# A nanobody against a Lentilactobacillus bacteriocin

The target is a bacteriocin from Lentilactobacillus, possibly a single domain of it: MKTKTMIATGLLTAGLGLGAVSTTANAASWHKGTPSALRGKWKTKPWTQSGYKYDYRSFISAHKIISEVRGLNGGPSDMAAPTVQHARYKYLGNHLYKFKGTSLGTSPSSCYIKWKSHNHIVIKPWSNNKVFSYYRY

The starting binder is a nanobody: QVQLQESGGGLVQAGGSLRLSCAASGSDGSINFMGWYRQAPGKQREFVAISGFRGPQYAGSVKGRFTISRDNAKNTVYLQMNSLEPEDTAVYYCNVFYQMEFYWGQGTQVTVSA

Backbone model:
């Protein structure tokens, strides 16, 4: 696990239930694109690791989610999860959305996003059970 | 769960060269980026170089002298350090970003004598 510096998972682990969400087979089809309410520029609160500050950023547009880890004081920046191109989504109730599409190559990619407010969402990348709070900017 | 094995540190005279290696194990997929930081006595740890999706990136102080490269089949990153200066003396730490987490090696000492 990480050092004492917490990634956004430590900011919003309790009570969200994203890791416990059970999807059932259903008749609902996938909608093209992304929900308009989720579109925008989003970032986590910064964290510090080894003297460098970072945040995660996600950019949700009509048909894609692009994300990065950003160095804020001289550290490196690069691609991060989630990255979902040619996005489609399902609404799962309780303000929860599932997304699918492709990564920057052709590999399958997915994530979950829970809407909290106009200025606050929670993203669960597909790679683990960690969740991250993002704030509109 | 990612484990990092560093090697290649040592003592060298100014103007000399060293090559650091760092092998990563315990990952089951692509590592986002691998790189190096360093820490001199009494100073903060500073970025040196990474090799990631956007290609190699270098701190200004080492650009042109250091070259990062990567062997994806071995999950190993290398740092070729040329034209070494006493100011390059530090513990060099391997750093890996994998599955939205940073992992660090235990460090390898590089000492550059005048």

All structures and binding effects here are computed, and only experiments could confirm them. Numbering is sequential along each chain, and mutations always refer to the binder.

The nanobody grips with its framework as well as its loops. Framework residues Y37, R45, F47 and W104 meet the target's Q49–Y54 stretch. CDR2 follows target P76–M79, and its R54 forms a salt bridge with target E68. In CDR3, F97 and M100 rest against target Y56, while E101 pairs with target K130.

## CDR1, CDR2 and position 99

What does I50V + G52E do to the starting design?

It is predicted to destabilize the complex. The shorter V50 loses its hold on target P76, and E52 puts a negative charge beside target D78. The binder shifts, and its Y37 lets go of target Y52 and Y54. Lost packing and repulsion may both contribute.

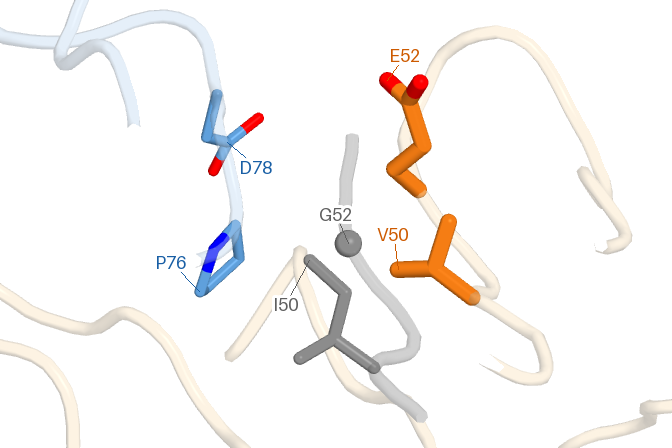
I50V + G52E near target P76 and D78, with old side chains gray, new ones orange and target residues blue. Throughout, dashed lines are the polar contacts of just the one model drawn; the discussion ignores those that don't recur across predictions.

How does F33W + Q99L compare with the starting design?

Predicted affinity rises, making this the best design so far. W33 keeps the contacts with target V69 and D78, and its larger ring also reaches P76. L99 trades target S127 and N128 for the aromatic W126. Either gain in nonpolar contact could be responsible.

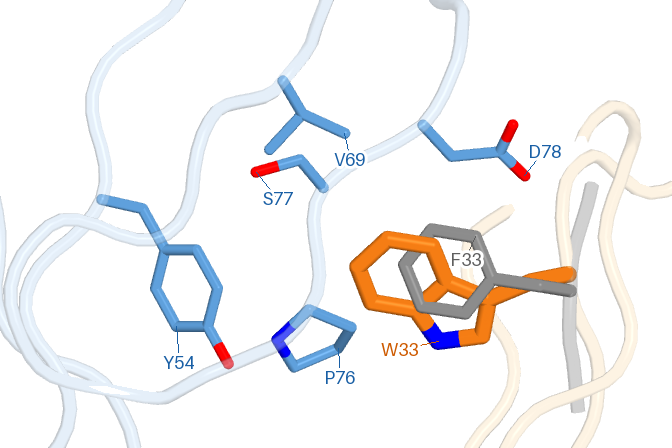
F33W beside target V69, P76 and D78.

What follows from adding F53W + L99Q?

Predicted binding is about the same, so neither mutation is kept. W53 retains the backbone hydrogen bond to target D78 and extends from M79 to L104. Q99 stays against target W126 and hydrogen-bonds to N128. Weaker packing at binder M100 and E101 may offset these gains.

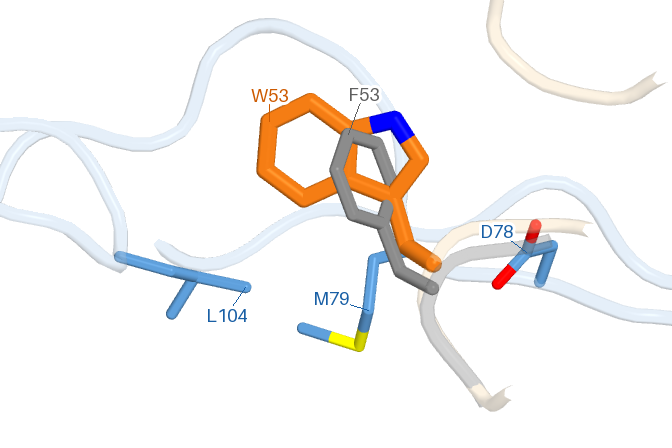
F53W with target D78, M79 and L104.

And R54K + L99W instead?

The pair is predicted to be harmless but no improvement, and is set aside. K54 gives up the salt bridge with target E68 and bonds to the backbone of S77. W99 moves from target W126 to A81, P82, C111 and P125, while binder M100 loses target A81. The gains and losses may cancel.

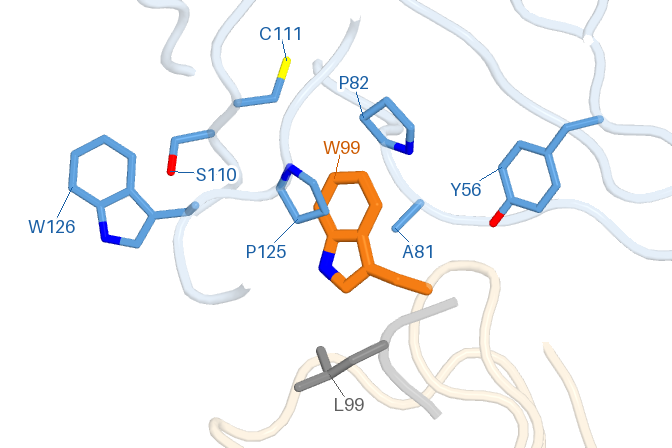
L99W among target A81, P82, C111, P125 and W126.

## CDR3 and its partners in CDR2

How does F53W + L99Q + M100F fare?

It is predicted to boost binding and becomes the best design so far. F100 loses methionine's backbone hydrogen bond to target Y56, but keeps Y56, A81, P125 and F132 as neighbours and adds K130. W53 lies against target D78 and M79, while Q99 only grazes the target. Since the other two mutations were neutral together, F100 makes the difference here, perhaps by fitting a ring between aromatic residues.

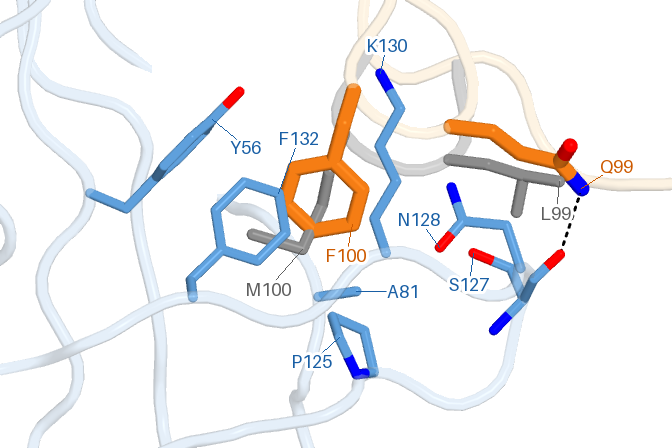
M100F + L99Q near target Y56, P125, S127, K130 and F132.

What happens with F100M + F102Y?

Predicted affinity falls sharply. M100 regains the backbone bond to target Y56 but leaves A81 and K130. Y102 touches target W47, Q49 and Y54, just as phenylalanine does. The contacts do little to explain so large a drop.

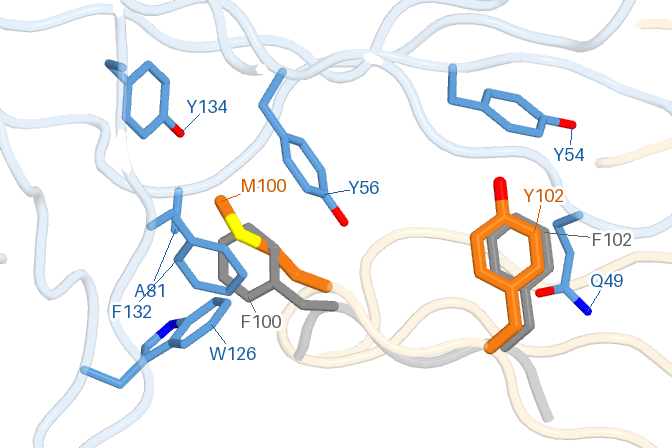
F100M + F102Y near target Q49, Y54, Y56, A81 and F132.

What is the effect of R54D + F100V?

The design ranks far worse, and the model cannot place it reliably. R54 had paired with target E68 and lain against D78, so aspartate would probably be repelled. Valine also offers much less surface to the pocket around target Y56 and F132.

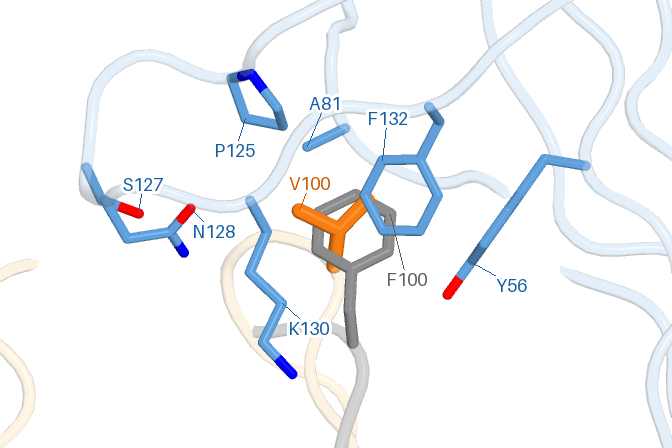
F100V near target Y56, A81, P125 and F132.

Where does F97N + F100M + F102Y stand?

It is predicted to diminish binding. N97 replaces ring contacts with target Y56 and V69 by a hydrogen bond to Y56. M100 reaches target Y134, and Y102 loses target Y54. The setback is smaller than with F100M + F102Y alone, which suggests that N97 helps.

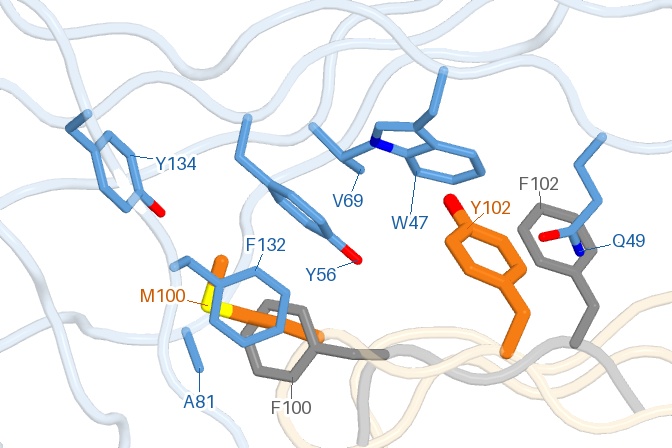
F100M + F102Y with target W47, Q49, Y56, F132 and Y134.

What about I50M + F100L?

These mutations are predicted to be harmful. M50 keeps target P76 and adds D78. L100 stays with target Y56 and F132 and picks up W126, but loses A81, P125 and K130. Poorer filling of that pocket is a plausible cause, though M50 may share the blame.

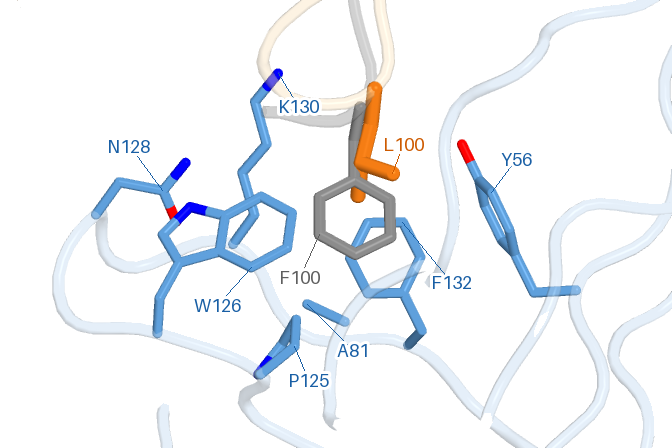
F100L among target Y56, A81, P125, W126 and F132.

How does the complex respond to F97V + Q99K?

It is predicted to be strongly destabilized. V97 loses target V69 and scarcely reaches Y56, with no polar group to compensate. K99, like the glutamine before it, only skims the target loop around N128. The clearer structural loss is at position 97.

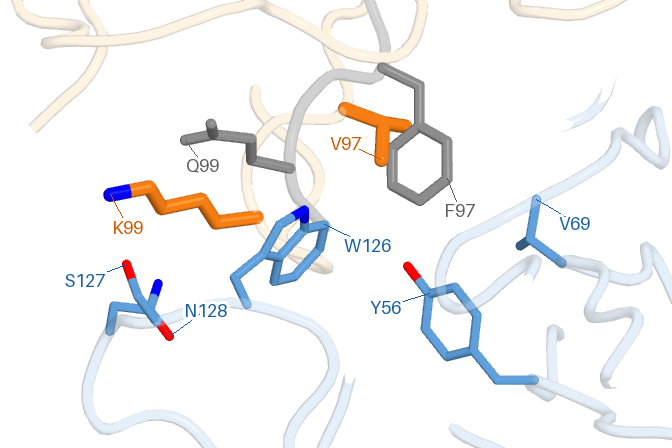
F97V + Q99K near target Y56, V69, W126 and N128.

## The CDR1 edge and the CDR3 flanks

What does N32R + G52Y + Q99T bring?

It ranks much worse, with no dependable binding arrangement. All the original residues touch the target only lightly, N32 and G52 doing so near target D78. Arginine and tyrosine may be too bulky there, but that remains a guess.

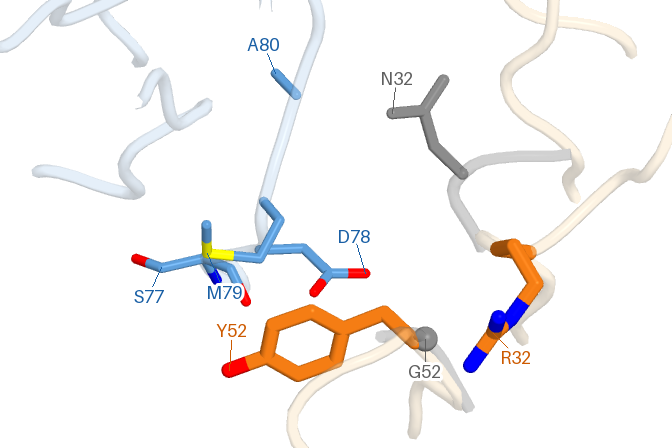
N32R + G52Y laid onto the earlier design's pose, beside target S77, D78, M79 and A80.

What comes of N32K + E101D + F102E?

The predicted result is very harmful, and the binder's placement is uncertain. The shorter D101 might strain the salt bridge to target K130, while E102 puts a charge where a ring met target W47, Q49 and Y54. The role of K32 is unclear.

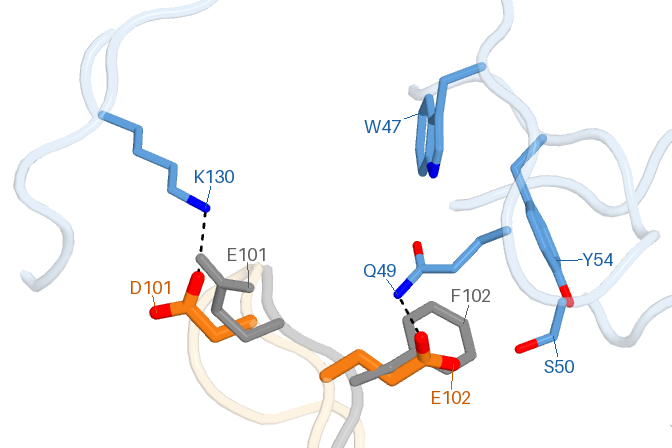
E101D + F102E near target W47, Q49, Y54 and K130.

## Around target Y56 and P76

How does F97N + F100M perform?

It is predicted to stabilize the complex and becomes the best design so far. N97 hydrogen-bonds to target Y56. M100 bonds to the same residue through the backbone and trades contact with K130 for Y134. The binder settles differently, bringing its F102 against target V69.

Earlier designs help separate the effects. The neutral F53W + L99Q design differs from this one only in having F97, so asparagine is favored alongside M100. The F97N + F100M + F102Y design differs only at 102, so tyrosine is the liability there, perhaps because its hydroxyl is poorly accommodated.

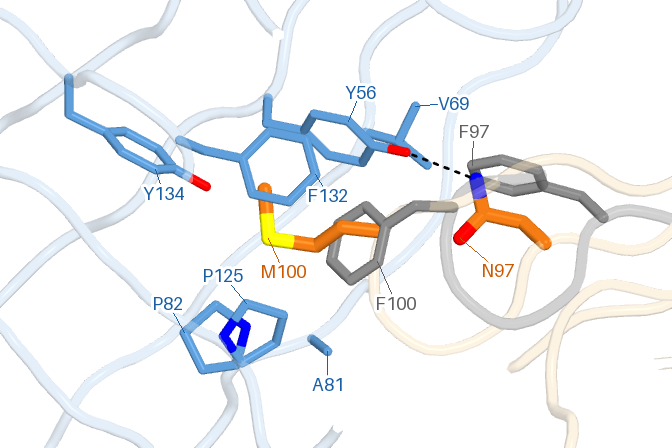
F97N + F100M with target Y56, V69, A81, F132 and Y134.

What does D28E + I50Y change?

Predicted affinity drops steeply. E28 loses a faint contact with target W126. Y50 keeps target P76 and gains a hydrogen bond to D78, yet binder M100 loses target Y134 and binder F102 loses target V69. The bulky ring may disturb how CDR3 sits.

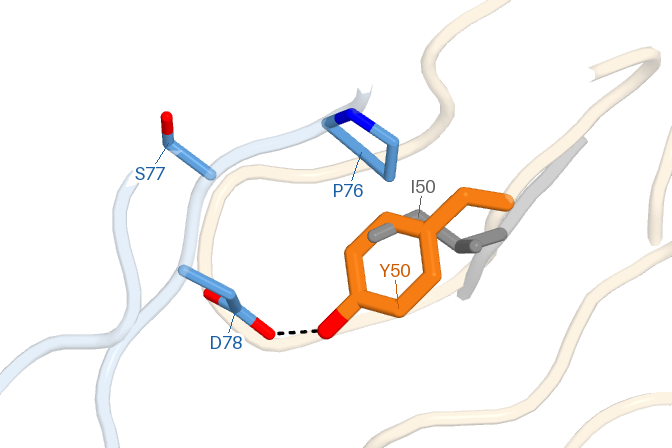
I50Y beside target P76, S77 and D78.

How does Q57S + Q99M + M100V rank?

It ranks far worse. S57 no longer bonds to the backbone of target S77, and M99 loses glutamine's bond to the backbone of target W126. V100 keeps target Y56 and F132 but falls short of A81, P125 and Y134. Any of these losses could matter.

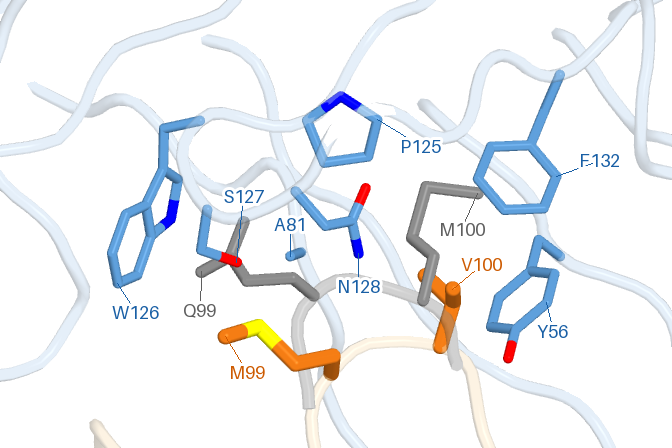
Q99M + M100V near target Y56, A81, P125, W126 and F132.

## What this target wants

The best design overall carries F33W + F53W + F97N, with positions 99 and 100 back at their original residues. It ranks far better than the start and has a confidently predicted interface: QVQLQESGGGLVQAGGSLRLSCAASGSDGSINWMGWYRQAPGKQREFVAISGWRGPQYAGSVKGRFTISRDNAKNTVYLQMNSLEPEDTAVYYCNVNYQMEFYWGQGTQVTVSA

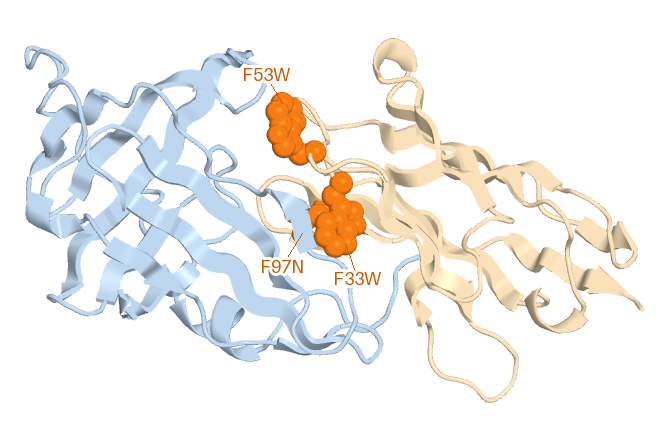
The final complex, with the target pale blue, the binder pale orange and side chains that differ from the start as orange spheres.

Around target Y56, the predictions favor a hydrogen-bonding asparagine at binder position 97, paired with methionine at 100 reaching toward target A81, P125 and F132. Phenylalanine at 100 does better when 97 is also phenylalanine. Position 102 prefers phenylalanine to tyrosine, while 99 appears more tolerant.

Along target P76–M79, the favored design has tryptophans at 33 and 53, though neither is tested alone, together with a compact I50 and a small G52. It keeps R54 and E101 opposite target E68 and K130, the hydrogen bond from binder Q57, and the framework contacts.

The predictions argue against acidic residues near target E68 and D78, extra bulk at 50 or 52, valine at 50, 97 or 100, and leucine at 100. These warnings are tentative, because each comes from designs with several mutations.